Interviewer: The target is Tubby C 2 from Corynebacterium, possibly a single domain of it: MTTVWWRGAALEGTDAAVATVEGATITADGHRITMVSTSPASLRGVDERGQRYLLRKTSLTVARYAAECGGRPYTVRRTRGRCRDIIDARGITVATTNGHLNGELEVTVQGDCASEALVGDLLFITWALTYVDTPTRRLRY

The starting binder is a nanobody, numbered sequentially along its chain: QVQLQESGGGLVQAGGSLRLSCAASGSSIRNELVGWYRQAPGKQREFVAISFETFISYAGSVKGRFTISRDNAKNTVYLQMNSLEPEDTAVYYCNVDIDGRQYWGQGTQVTVSA

Designer: All the structures and outcomes here are computed predictions, and none is a measurement.

Interviewer: The first round edits the binder's Phe52 to Trp and Asn95 to Leu. Does that raise, lower or preserve predicted binding?

Designer: It lowers it sharply. Phe52, in CDR2, rests against the target's Val36, and Asn95, in CDR3, hydrogen-bonds to the target's Arg52. The variant has no reliable bound structure. Tryptophan may be too large, and leucine's side chain cannot hydrogen-bond, but either edit could be responsible.

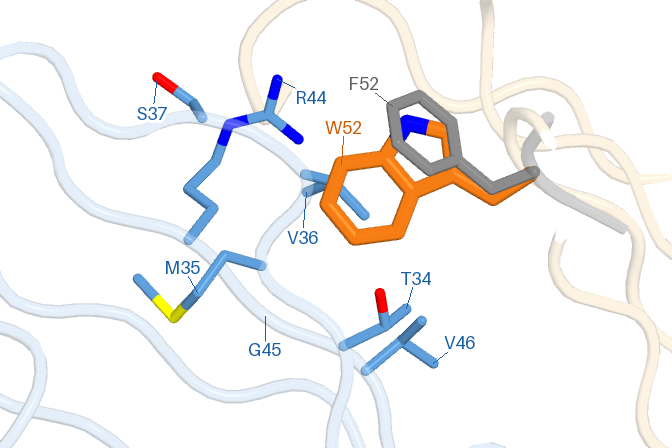
Phe52 to Trp, overlaid on the earlier pose near target Val36, with the old side chain gray, the new one orange and target residues blue. Only one of the repeated predictions is pictured each time, with dashes for its possible hydrogen bonds; the text goes by what most predictions agree on, which may be fewer bonds.

Interviewer: If Gly100 to Val were built, would it be expected to beat the working design?

Designer: Probably not; it would fall far short. Gly100, in CDR3, only grazes the target's Arg44, yet with valine the binder has no dependable placement. A branched, greasy side chain may suit this charged neighborhood poorly, or restrict the loop's shape.

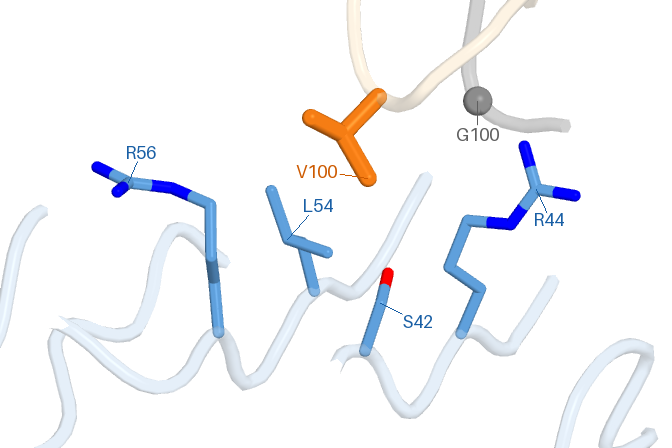
Gly100 to Val, with target Ser42, Arg44, Leu54 and Arg56.

Interviewer: In what direction, if any, would Asp99 to Gly move predicted binding?

Designer: Upward. This CDR3 position just brushes the target's Arg44 both before and after, so the contacts don't explain the gain. The aspartate forms no salt bridge, and glycine may let the loop settle more comfortably. The working design now carries Gly99.

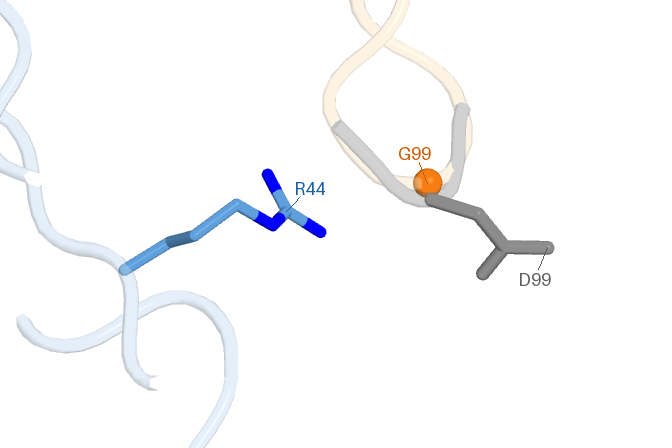
Asp99 to Gly, with target Arg44.

Interviewer: After Ile50 to His, is the binder predicted to bind more or less avidly?

Designer: Less avidly, it seems. Histidine keeps this CDR2 position against the target's Val46 and Gly50 and adds a hydrogen bond to its Arg52, which the binder's Gln102 now leans on too. But the binder's Leu33 comes away from that arginine, and its Phe47 and Phe55 leave the target's Glu48. Those losses may outweigh the new bond, and Ile50 stays.

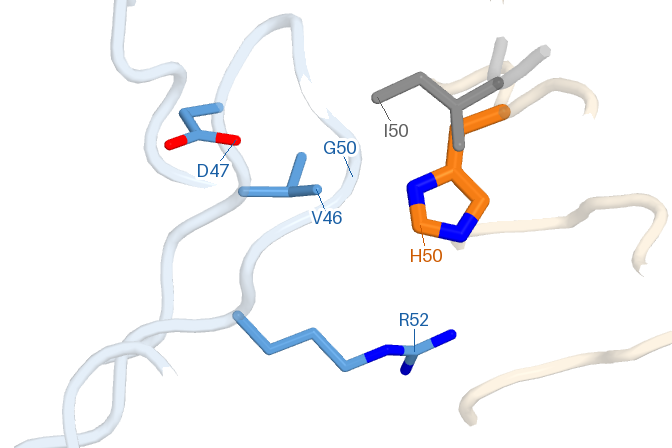
Ile50 to His, with target Val46, Asp47, Gly50 and Arg52.

Interviewer: How does predicted affinity change with Phe55 to Lys and Asp97 to Glu?

Designer: It falls steeply, and no convincing complex emerges. Phe55, in CDR2, lies across the target's Thr25, Arg32, Thr34, Asp47 and Glu48. Asp97, in CDR3, forms salt bridges with the target's Arg44 and Arg52. Lysine lacks the broad, flat ring, while glutamate keeps the charge but carries it farther out. Either could upset the fit.

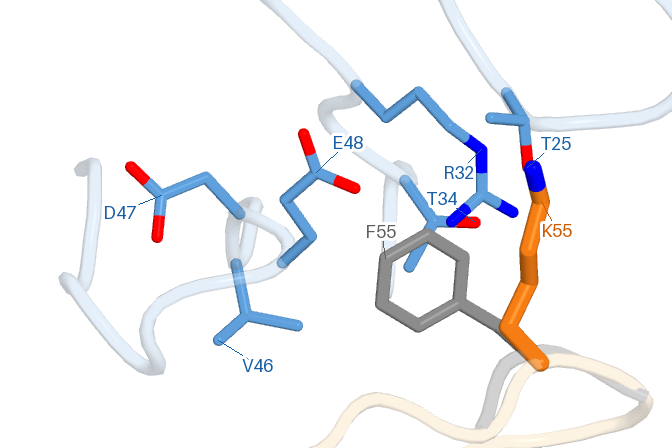
Phe55 to Lys, overlaid on the earlier pose, with target Thr25, Arg32, Thr34, Asp47 and Glu48.

Interviewer: Do Ile50 to Leu and Phe55 to Met raise, lower or preserve binding?

Designer: They lower it greatly in the prediction, leaving the binding pose uncertain. Both keep the side chains hydrophobic, but leucine branches differently from the isoleucine on the target's Val46 and Gly50, and methionine puts a flexible chain where a ring lay across the target's Thr34 and its neighbors. Shape seems to matter in at least one of these spots.

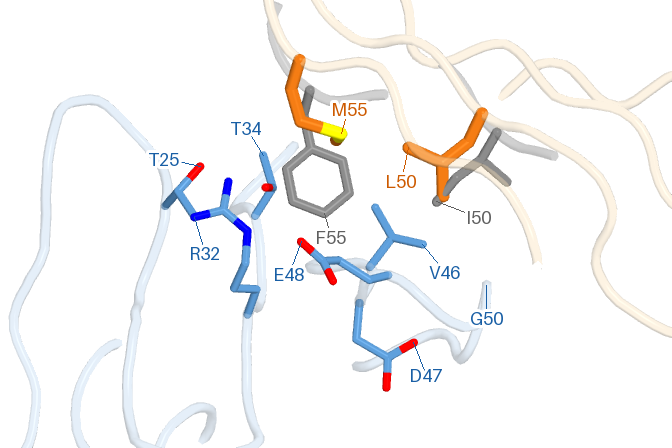
Ile50 to Leu and Phe55 to Met, with target Arg32, Thr34, Val46 and Gly50.

Interviewer: Would a variant with Leu33 to Trp and Phe55 to Gln be expected to outdo the working design?

Designer: Probably not; it would trail by a long way, with no trustworthy pose. Leu33, in CDR1, nestles against the target's Val46 and Arg52, where tryptophan may not fit. Glutamine replaces the ring at 55 with a narrower, polar group. The two effects can't be separated.

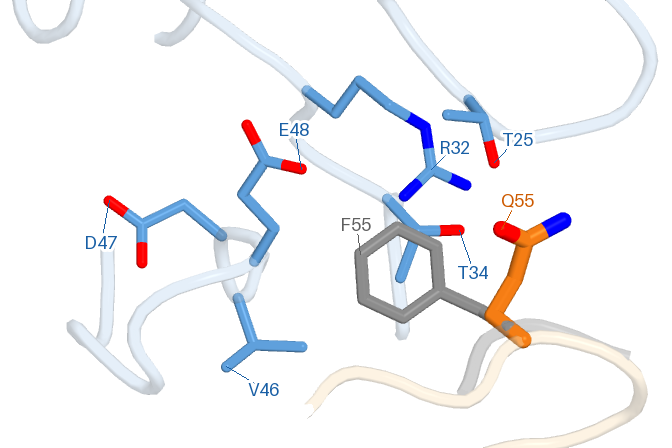
Phe55 to Gln, overlaid on the earlier pose, with target Thr25, Arg32, Thr34, Asp47 and Glu48.

Interviewer: Which way would Phe55 to Thr with Gly100 to Phe move predicted binding?

Designer: Far downward, with the binder's position unresolved. Threonine is probably too short to span the patch that Phe55 covers. Phenylalanine at 100 turns a glancing contact with the target's Arg44 into a hydrophobic side chain, as valine did, so both edits are suspect.

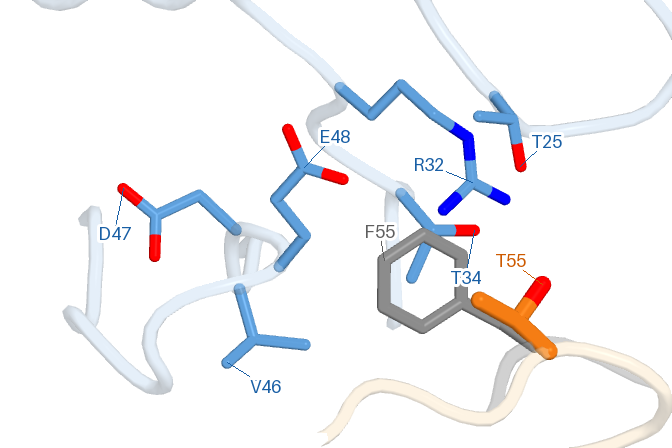
Phe55 to Thr, overlaid on the earlier pose, with target Thr25, Arg32, Thr34, Asp47 and Glu48.

Interviewer: With Ile50 to His and Tyr58 to Phe together, does the modelled binder bind more or less avidly?

Designer: More avidly, it seems. His50 again sits on the target's Val46 and Gly50 and hydrogen-bonds to its Arg52, and the binder's Gln102 again settles against that arginine. The binder loses Leu33's contact with the same arginine, along with Phe47's contact with the target's Glu48 and Ser57's hydrogen bond to the Glu48 backbone.

Since histidine alone is a setback, removing the hydroxyl at 58, in CDR2, appears to make the difference in this pairing. The contacts don't show why, as either ring only skims the target's Glu48. Both edits join the working design.

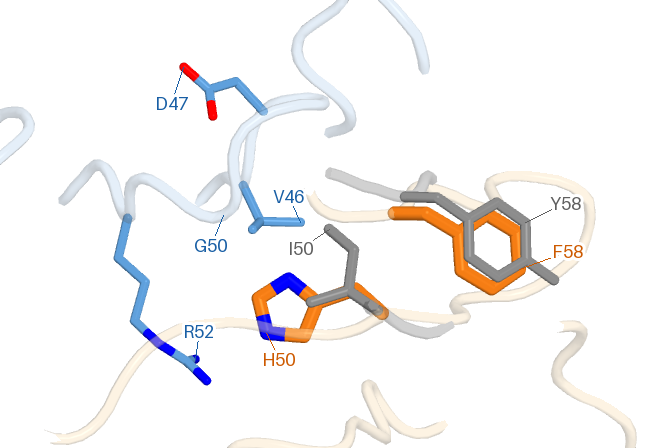
Ile50 to His and Tyr58 to Phe, with target Val46, Asp47, Gly50 and Arg52.

Interviewer: What happens to predicted affinity with Ser57 to Tyr and Asp97 to Trp?

Designer: It drops heavily, and no bound arrangement is credible. The small Ser57, in CDR2, sits against the target's Glu48, where tyrosine might crowd the loop. Tryptophan at 97 removes the negative charge that pairs with the target's Arg44 and Arg52. That is a plausible cause, though it isn't isolated.

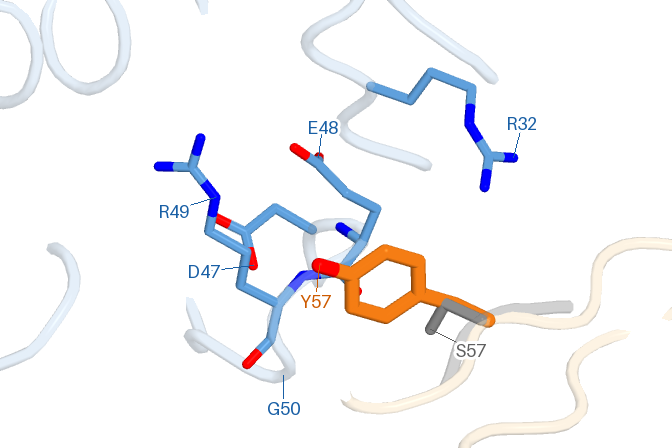
Ser57 to Tyr, overlaid on the earlier pose, with target Arg32, Asp47, Glu48 and Arg49.

Interviewer: Do Phe55 to Ile and Asp97 to Glu raise, lower or preserve predicted binding?

Designer: They lower it markedly, leaving no firm pose. Phe55 now covers the target's Thr25, Arg32, Thr34 and Asp47, and a branched isoleucine may not match that flat contact. Glutamate might overreach the two target arginines, but both of its appearances come with the loss of Phe55, so its own effect is unknown.

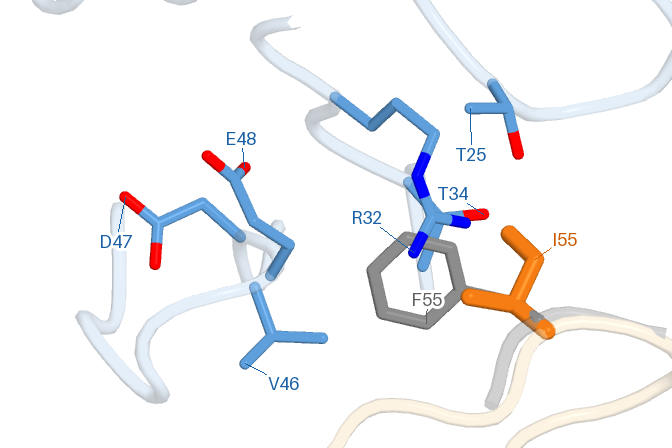
Phe55 to Ile, overlaid on the earlier pose, with target Thr25, Arg32, Thr34 and Asp47.

Interviewer: If His50 to Glu and Phe55 to Asp were built, would they be expected to beat the working design?

Designer: Probably not; they would land far behind, without a dependable complex. Acids might seem natural partners for the target's Arg52 and Arg32. But His50 also lies on the target's Val46 and Gly50, and Phe55 touches its Asp47. The edits may therefore bury one charge against a nonpolar surface and set another beside a like charge.

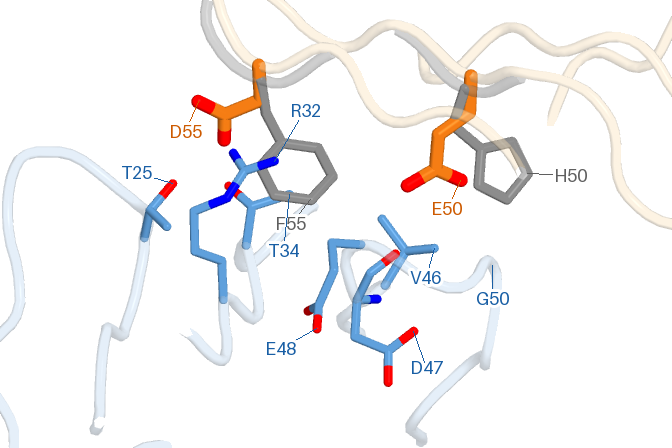
His50 to Glu and Phe55 to Asp, overlaid on the earlier pose, with target Arg32, Val46, Asp47 and Gly50.

Interviewer: In what direction would Leu33 to Met and Phe55 to Thr move predicted binding?

Designer: Steeply downward, and the binder's placement is again unclear. Methionine is a fairly mild substitute for the leucine on the target's Val46. That points suspicion toward losing the ring over the target's Thr25, Arg32, Thr34 and Asp47, although neither edit is tried alone.

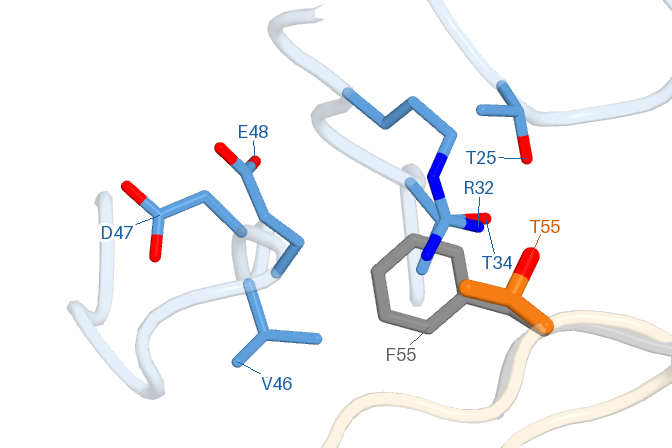
Phe55 to Thr, overlaid on the earlier pose, with target Thr25, Arg32, Thr34 and Asp47.

Interviewer: After Glu32 to Lys and Gly100 to Asp, is binding predicted to be more or less avid?

Designer: More avid, it seems. Where glycine hardly reached the target's Arg44, Asp100 forms a salt bridge with it and hydrogen-bonds to the target's Ser42. The backbone of the binder's Gly99 also gains a hydrogen bond to that arginine, while His50 loses its bond to the target's Arg52.

Set beside valine and phenylalanine, this suggests that position 100 has room for a side chain with suitable polar chemistry. The binder's residue 32, in CDR1, has no lasting target contact in either form, but its charge reversal could still contribute. The working design takes both edits.

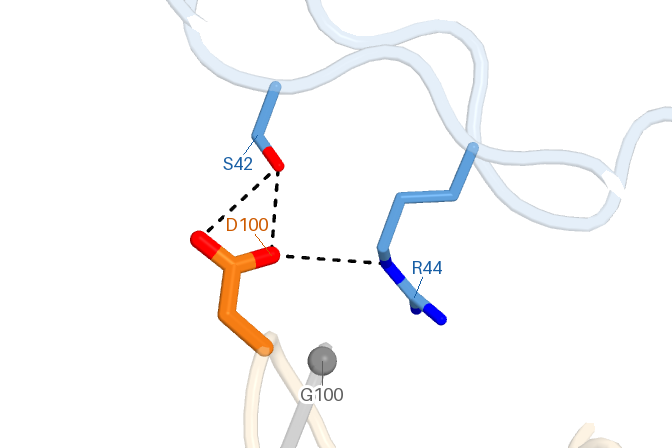
Gly100 to Asp, with target Ser42 and Arg44.

Interviewer: Describe the change in predicted affinity from Asn95 to Phe.

Designer: It falls a long way, and no reliable pose remains. Asparagine's small amide hydrogen-bonds to the target's Arg52, which the binder's Tyr37, Asp97 and Gln102 also engage. Phenylalanine can't make that bond and may crowd the cluster. This edit stands alone, and it agrees with the earlier leucine variant: the position seems to need a polar group.

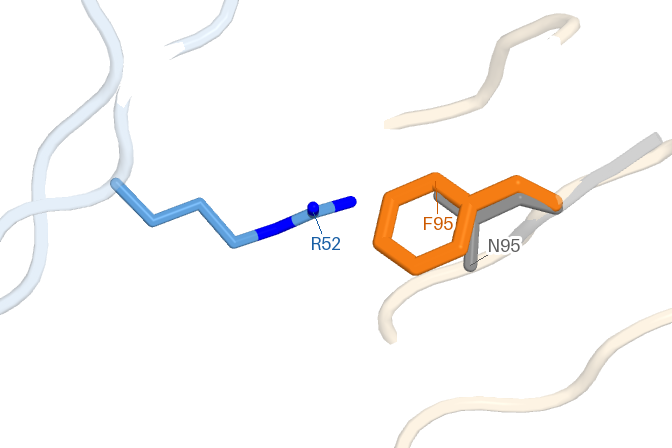
Asn95 to Phe, overlaid on the earlier pose, with target Arg52.

Interviewer: Do Phe52 to Leu and Gln102 to Leu raise, lower or preserve predicted binding?

Designer: They lower it severely, with no convincing bound structure. Leucine at 52 offers the target's Val36 less surface than the ring does. Gln102, in CDR3, both rests on and hydrogen-bonds to the target's Arg52, and leucine could preserve only the packing. Either loss might account for the result.

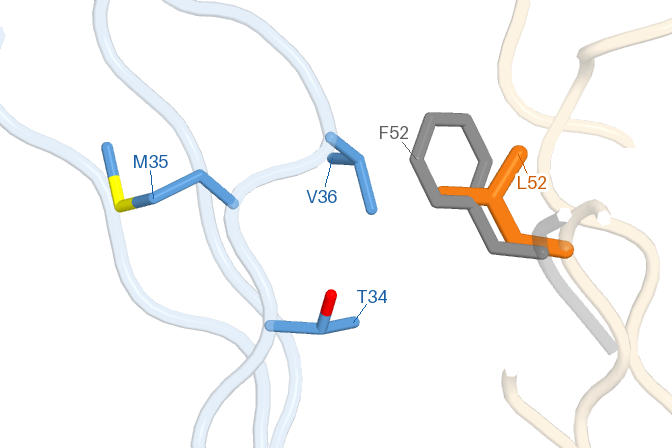
Phe52 to Leu, overlaid on the earlier pose, with target Thr34, Met35 and Val36.

Interviewer: Would Asp97 to Tyr with Gly99 to Tyr be expected to beat the working design?

Designer: Probably not; it would be far weaker, with an uncertain pose. Tyrosine at 97 gives up the salt bridges to the target's Arg44 and Arg52. At 99, a bulky residue may bend the backbone away from its hydrogen bond to the target's Arg44. Neither edit is kept.

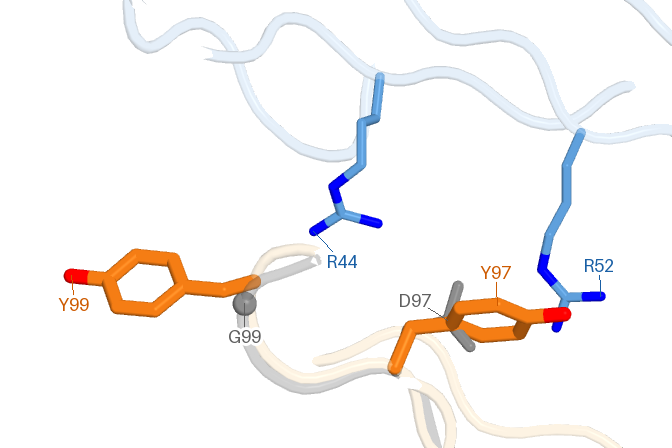
Asp97 to Tyr and Gly99 to Tyr, overlaid on the earlier pose, with target Arg44 and Arg52.

Interviewer: Which design comes out best overall?

Designer: The one carrying Glu32 to Lys, Ile50 to His, Tyr58 to Phe, Asp99 to Gly and Gly100 to Asp. Its interface is confidently modelled, and it is predicted to bind far better than the start: QVQLQESGGGLVQAGGSLRLSCAASGSSIRNKLVGWYRQAPGKQREFVAHSFETFISFAGSVKGRFTISRDNAKNTVYLQMNSLEPEDTAVYYCNVDIGDRQYWGQGTQVTVSA

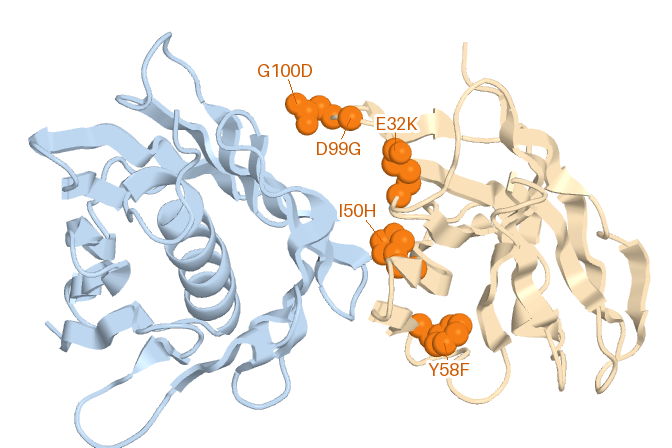
The whole final complex, with the target pale blue, the binder pale orange and the side chains that differ from the start as orange spheres.

Interviewer: What does this target want from a binder?

Designer: The predictions favor acidic and polar partners for two arginines on the target's strands. Its Arg52 takes hydrogen bonds from the binder's Asn95, Gln102 and framework Tyr37. The binder's Asp97 bridges that arginine and the target's Arg44, which also engages Asp100 and the backbone of Gly99.

Alongside, they favor closely fitted packing. The binder's Leu33 and His50 lie on the target's Val46, with histidine favored only in company with Phe58. The binder's Phe52 covers the target's Val36, while its Phe47 and Ser57 meet the target's loop around Glu48 and Arg49. The binder's Phe55 spreads over the target's Thr25, Arg32, Thr34 and Asp47, and the backbone of neighboring Ile56 hydrogen-bonds to that Arg32.

They disfavor hydrophobic side chains at binder positions 95 and 100, most clearly, since single edits show it. Every variant that replaces Phe52, Phe55 or Asp97 also fares far worse, though always with a second edit present. The safest reading is to keep those two rings and that aspartate, and to keep bulky, greasy groups out of the polar network around the target's Arg44 and Arg52.